# Designing a minibinder for a DUF3617 family protein

Our target was a DUF3617 family protein from a Rhodospirillaceae bacterium.

Target sequence: MQHIPRAILSFALALGLAAPALAKTETIKGTSCWTGKLDMIATTKKDMGWTYKLDFTWLAEGNDKDKSLSGRCVGSGGMVGGKYQSSPFFCTINAADGSSYMSRGMGSPKGAKSTLFGGTGAFAGVTGTVTGGPAVKMHAPKGSFARCRADVVVRTLPD

Starting binder: SKKEFADELADLLEQLLQAYADMALFGASEEVEKEIDDLFEQAKEVVKKAKQDKVAKRLGISDVEDLVTHFLVWYINNNGASLYEEFFQ

Co-folded model of the target and the binder:
Amino acid sequence: MQHIPRAILSFALALGLAAPALAKTETIKGTSCWTGKLDMIATTKKDMGWTYKLDFTWLAEGNDKDKSLSGRCVGSGGMVGGKYQSSPFFCTINAADGSSYMSRGMGSPKGAKSTLFGGTGAFAGVTGTVTGGPAVKMHAPKGSFARCRADVVVRTLPD
Amino acid sequence: SKKEFADELADLLEQLLQAYADMALFGASEEVEKEIDDLFEQAKEVVKKAKQDKVAKRLGISDVEDLVTHFLVWYINNNGASLYEEFFQ
Repeated sequence: MQHIPRAILSFALALGLAAPALAKTETIKGTSCWTGKLDMIATTKKDMGWTYKLDFTWLAEGNDKDKSLSGRCVGSGGMVGGKYQSSPFFCTINAADGSSYMSRGMGSPKGAKSTLFGGTGAFAGVTGTVTGGPAVKMHAPKGSFARCRADVVVRTLPD
Repeated sequence: SKKEFADELADLLEQLLQAYADMALFGASEEVEKEIDDLFEQAKEVVKKAKQDKVAKRLGISDVEDLVTHFLVWYINNNGASLYEEFFQ
């Protein structure tokens, strides 16, 4: 009976005994609001550079304080000969329990997408995304800006 | 008056900064680029109506688009400081 390979038996045992390690994934809807200042320099209306720092709050759907977040973002960019020069933004994100993580992302006219990294505490090893729709302009004092956006947070913790 | 003109122009320049902030934060689009162009054209009309020949001569700028560009660039580089105090007192 040399024609019954050990590999067939091993596959059957692996299928029958393998419990998948399950990463835990949450999908949470909410609204983010940012305030901050844009620090700009220019020589023409088509040639500019900027940096920004933003503070944000993110209110989870249903006003769920325990799932709500806050943080800060930084970014930079410019315009060269009228051509927009995109760059990623980076955020720190703080959860209600004092755990934190980071995101790195890009904005667009239709919204933004970012990826998660740098988790601490309960978020150690976190991965995932934040996907946002178009921003709504909010009133802000002169020299600052405020915008709000509906976002979806998808975050995964390793086992 | 010179102050009314400077205030109207500063309001448009501040709206331009808000449109540039949208571009910086959320990227370029036809919509935001059109908003910038429309605001800039409005600023040109304000300058034309005010007939600010003394300021134009002092700056050595006769073209309306170049004059508005000068004000915008100055406004950006000076963190939205008073146009009236700088140019129109």

All the complexes here were modeled, so structures and binding outcomes alike are predictions rather than measurements.

## 1. Position 20

Changing Y to E at position 20 made predicted binding weaker. From the binder's first helix, the tyrosine had rested against target M40, M48 and M79 and hydrogen-bonded to the backbone of K45. Glutamate hardly reached those methionines, and its charge was probably a poor match for such a greasy patch. The starting binder remained our template.

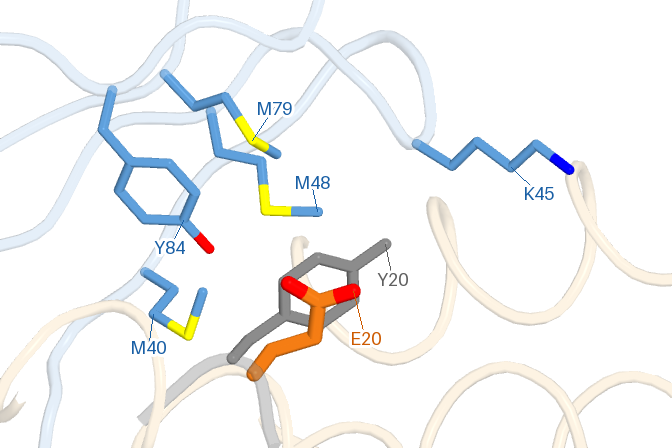
Y to E at position 20 near target M40, K45, M48 and M79, with the old side chain gray, the new one orange and target residues blue. Here and below, any dashes link polar atoms that lie close in one sampled model; the description keeps to bonds found in a majority of the models.

## 2. Position 21

A to V at position 21, within the binding region, favored binding in the model. Alanine had only grazed target L38, whereas valine settled against both L38 and F145. Its extra methyl groups likely filled spare hydrophobic space. This design became the template.

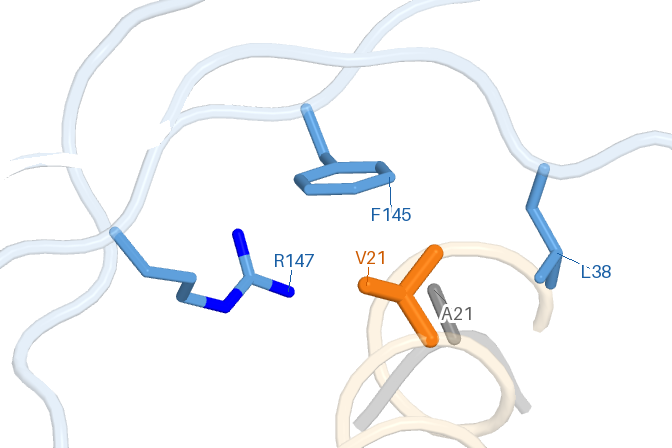
A to V at position 21, with target L38, F145 and R147.

## 3. Positions 14 and 65

With E to Q at position 14 and E to M at position 65, predicted recognition of the target continued essentially unaltered. Either residue at 14 just brushed target K142 and G143. Methionine at 65, in the fourth helix, gave up a salt bridge to target K45, which suggests that the bridge was dispensable. We kept the template.

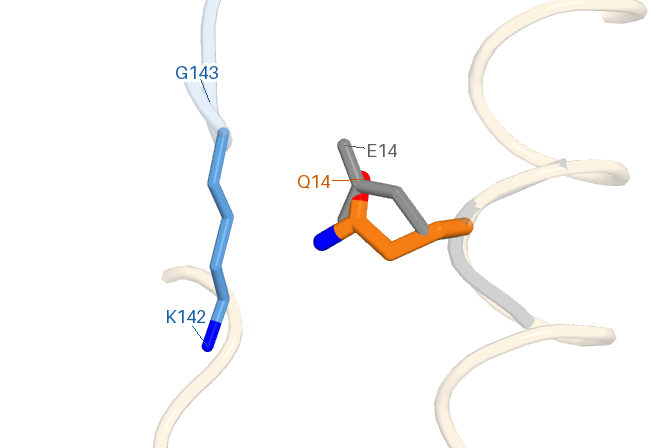
E to Q at position 14, with target K142 and G143.

## 4. Positions 22 and 24

As a result of D to E at position 22 and A to W at position 24, computed affinity decreased sharply. The longer acid lost aspartate's salt bridges to target K137 and R147. Where alanine had nestled against target L38 and W50, tryptophan spread across M40, M48, W50, M79 and Y84. So a larger footprint was no guarantee of success, although we could not separate the two mutations. Neither was kept.

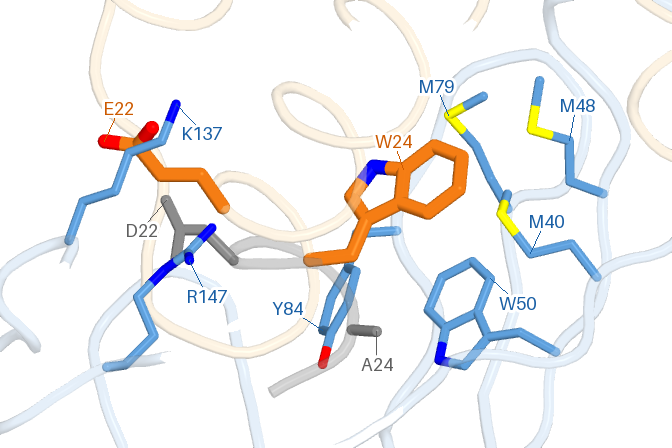
D to E at position 22 and A to W at position 24, with target M48, W50, Y84, K137 and R147.

## 5. Position 25

L to E at position 25 made modeled binding much weaker. Leucine had sat among the rings of target W34, Y52 and F145. Glutamate found a hydrogen bond to W34, but that presumably could not repay the cost of burying a charge. Binder Q18 also lost its hydrogen bonds to target S144 and R147. Leucine stayed.

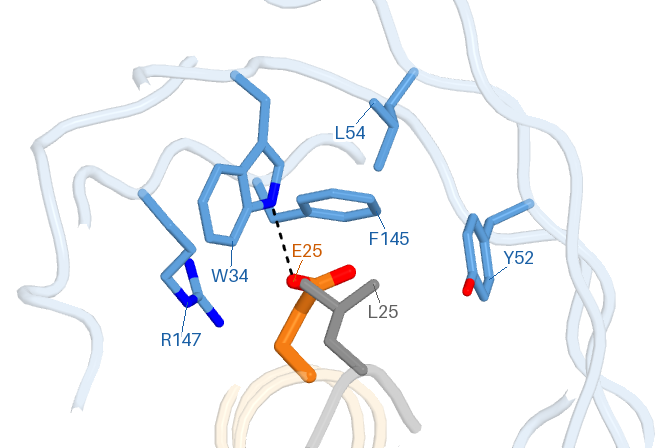
L to E at position 25, with target W34, Y52, F145 and R147.

## 6. Positions 18 and 35

Q to W at position 18 and E to H at position 35 together disfavored predicted binding. Glutamine's hydrogen bonds to target S144 and R147 gave way to tryptophan lying against G143 and S144. In the second helix, histidine abandoned the salt bridge to target K137. The binder also shifted, pulling its V21 off target L38 and F145. Either mutation could have been responsible, and we dropped both.

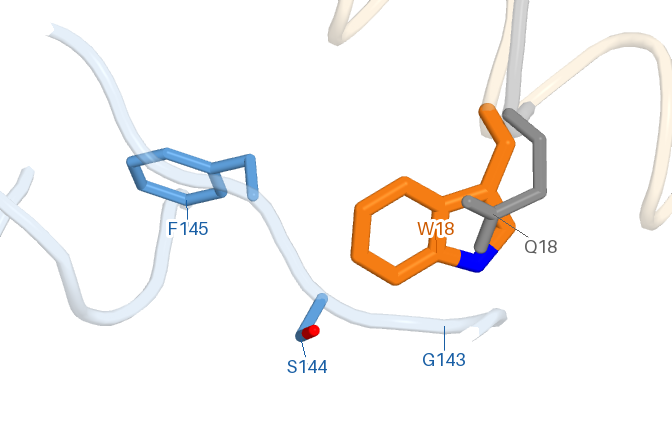
Q to W at position 18, with target G143, S144 and F145 and the old binder laid onto the new pose.

## 7. Position 28

When we changed A to S at position 28, computed recognition remained about the same. This residue lay in the loop after the first helix, and both small side chains leaned on target Y84. The added hydroxyl found no evident partner, so the template stood.

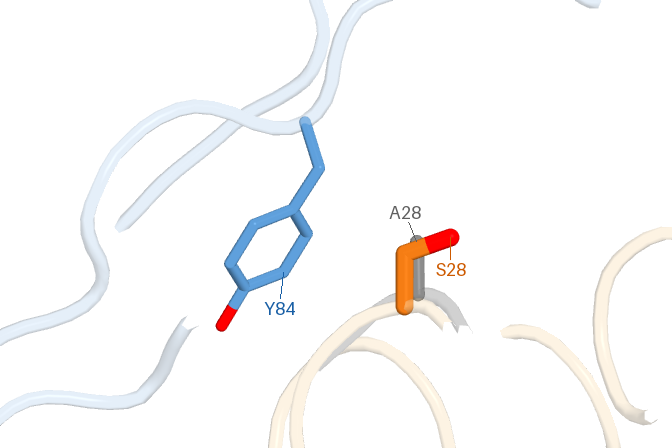
A to S at position 28, with target Y84.

## 8. Positions 22 and 29

Following D to M at position 22 and S to T at position 29, predicted affinity fell steeply. Methionine could lie along target R147, but without a charge it could form no salt bridge to R147 or K137. Threonine, like serine, only skimmed target P109. That made position 22 the likelier cause, though it was not tested alone. Both mutations were discarded.

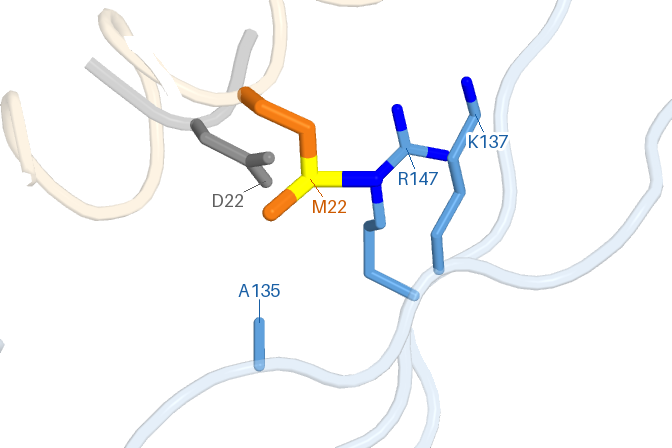
D to M at position 22, with target A135, K137 and R147.

## 9. Positions 29 and 75

S to D at position 29 and Y to L at position 75 made no real difference to modeled binding. Aspartate drew closer to target P109, while leucine, in the fourth helix, lost tyrosine's faint touch on target K142. Both positions appeared peripheral, and we left the template unchanged.

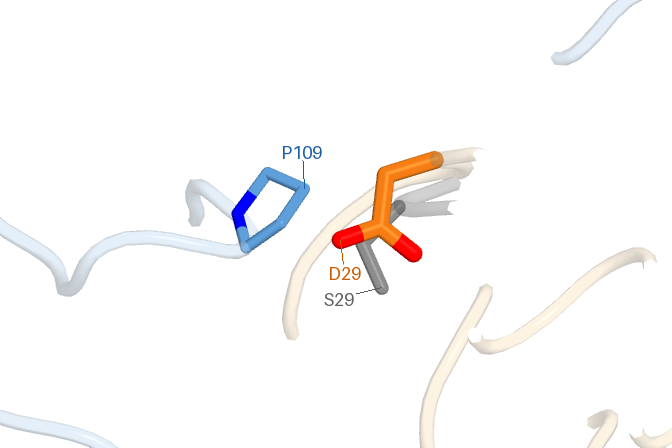
S to D at position 29, with target P109.

## 10. Positions 24 and 76

A to Y at position 24 and I to K at position 76, both in the binding region, disfavored binding in the prediction. Tyrosine met target M48 and W50 but lost alanine's contacts with L38 and S87. Lysine left isoleucine's place on target M40, I41 and A42 and hydrogen-bonded to the backbone of L38. The binder moved, and its N77 let go of target A42. Bulk at 24 or charge at 76 could have explained this, and neither went forward.

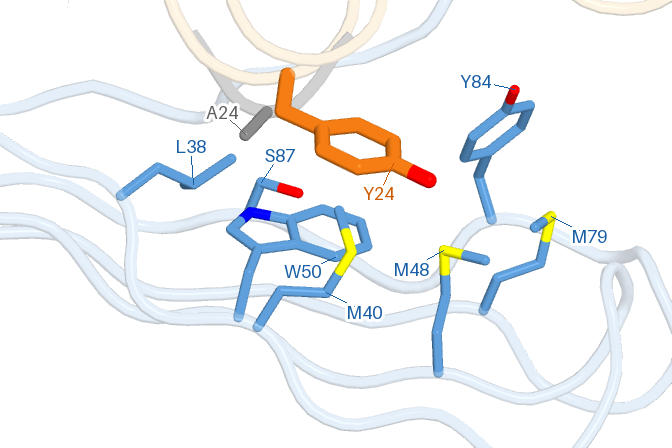
A to Y at position 24, with target L38, M48, W50 and S87.

## 11. Positions 20 and 24

With Y to E at position 20 and A to Y at position 24, predicted recognition deteriorated badly. Glutamate traded packing on target M40 and M48 for a hydrogen bond to Y84. The new tyrosine lay against target W50 and Y84, but apparently could not stand in for the ring removed at 20. Binder D22 also lost its salt bridge to target K137. We stayed with the template.

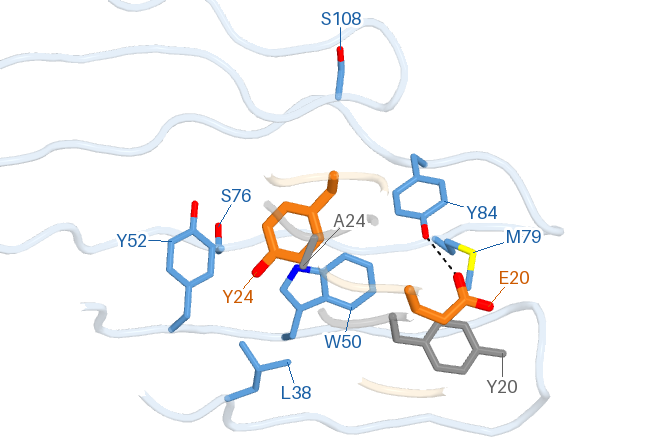
Y to E at position 20 and A to Y at position 24, with target L38, W50, Y84 and S108.

## 12. Positions 28 and 79

As a result of A to S at position 28 and N to G at position 79, computed affinity increased. Serine still leaned on target Y84. Since that mutation alone had been neutral, the gain probably came from glycine, or from the pairing.

In the loop after the fourth helix, asparagine had grazed target D39, and glycine merely grazed K142 and G143. Its flexibility may have let the binder settle differently, because binder E14 now engaged target K142 and G143, and binder L17 reached target L38. This design became the template.

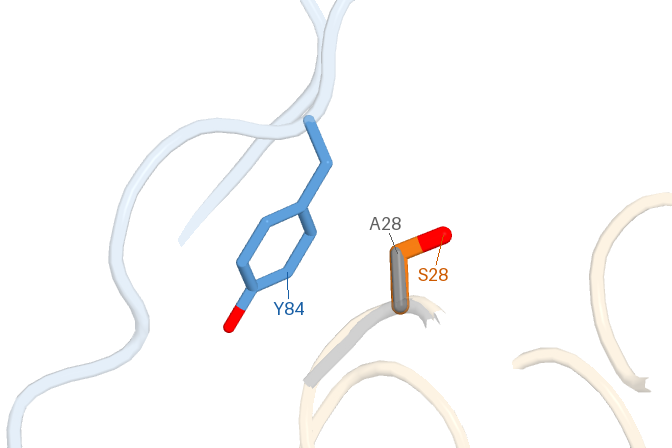
A to S at position 28, with target Y84.

## 13. Position 79

G to P at position 79 made predicted binding weaker. Proline pressed more closely on target G143, but binder L17 lost target L38, and binder M23 lost target W50. Proline restricts the backbone, so this was consistent with a loop that benefited from freedom. We retained glycine.

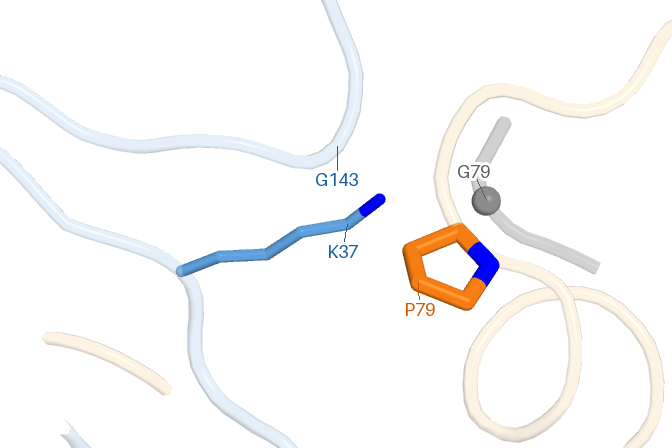
G to P at position 79, with target K37 and G143 and the old binder laid onto the new pose.

## 14. Position 14

E to W at position 14, in the binding region, strongly disfavored modeled binding. Tryptophan still lay against target K142 but lost glutamate's hydrogen bond to the G143 backbone. Nearby, binder L17 and Q18 lost contacts too. Glutamine had been tolerated on an earlier template, so bulk seemed a likelier problem than the missing charge. Glutamate stayed.

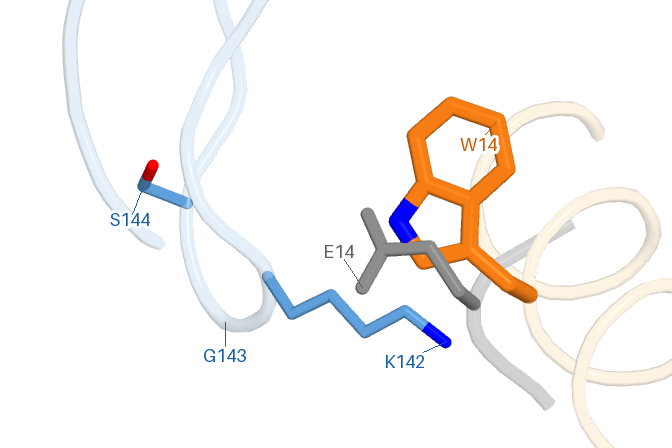
E to W at position 14, with target K142, G143 and S144.

## 15. Position 76

After I to N at position 76, predicted recognition continued much as before. Isoleucine had covered target L38, D39 and M40. Asparagine kept to L38 and hydrogen-bonded to its backbone, while binder L72 picked up target M40. Those gains may have offset the lost packing. The template was unchanged.

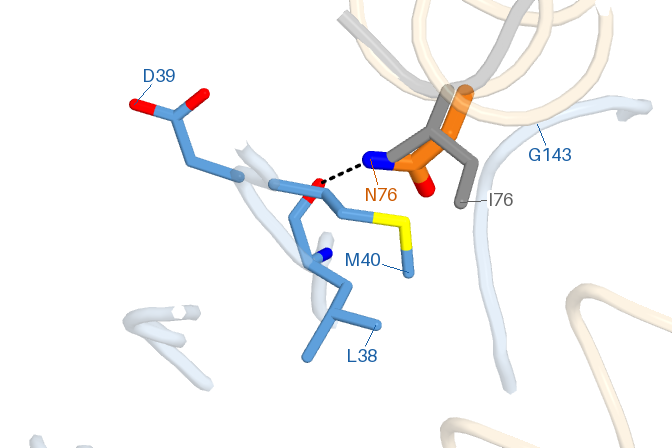
I to N at position 76, with target L38, D39 and M40.

## 16. Positions 21 and 27

Owing to V to W at position 21 and G to R at position 27, computed affinity decreased. Tryptophan reached beyond valine's partners, target L38 and F145, to K37, M40, G143 and S144. Arginine, like the loop glycine it replaced, made little contact. The binder shifted, and its E14 and L17 came away from target G143. The ring may have been too large, though losing glycine could also have mattered. We kept neither.

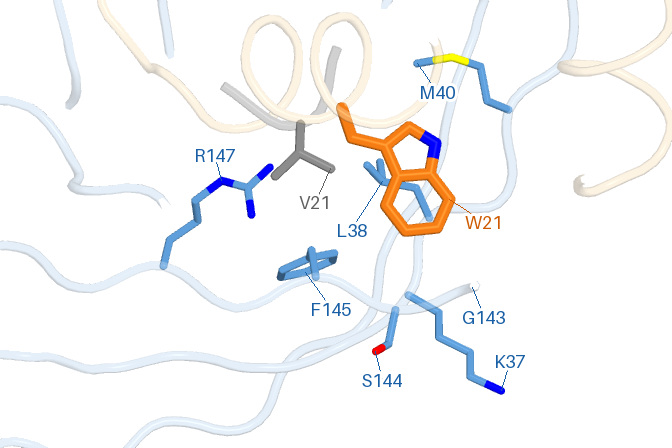
V to W at position 21, with target K37, L38, M40, G143, S144 and F145.

## What this target wants

The best design was number 12, carrying A to V at position 21, A to S at position 28 and N to G at position 79. Its interface was modeled with confidence, and it was predicted to bind far better than the starting binder.

Final binder: SKKEFADELADLLEQLLQAYVDMALFGSSEEVEKEIDDLFEQAKEVVKKAKQDKVAKRLGISDVEDLVTHFLVWYINNGGASLYEEFFQ

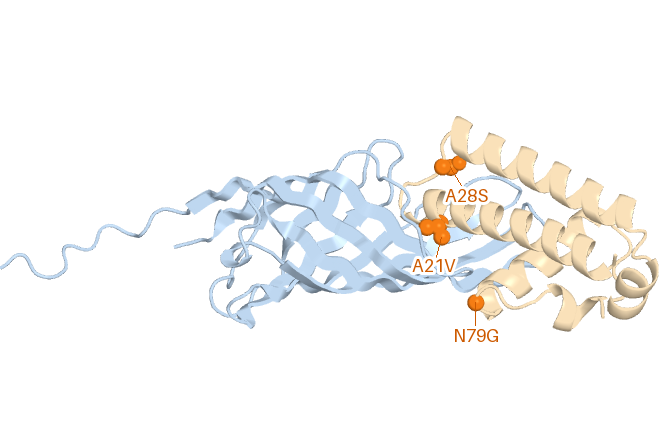
The whole final complex, with the target pale blue, the binder pale orange and the side chains that differ from the start as orange spheres.

So what did the predictions favor? Chiefly, they favored a first helix with well-fitted hydrophobic side chains: Y20 on target M40 and M48, V21 on target L38 and F145, a small A24 against target W50 and Y52, and L25 among target W34, Y52 and F145. Binder M23 and F26 extended that surface but were never varied.

Around this core, they favored polar partners: E14 for the target's G143 backbone, Q18 for target S144 and R147, and D22 for a salt bridge to R147. The fourth helix covered the target strand around M40, with isoleucine or asparagine acceptable at 76, and the following loop did best with glycine at 79. Binder positions 28, 29, 65 and 75 appeared forgiving.

The predictions argued against glutamate at 20 or 25, tryptophan at 14 and proline at 79. Large rings at 18, 21 or 24, and replacements for D22, also fared poorly, though only ever in company with another mutation.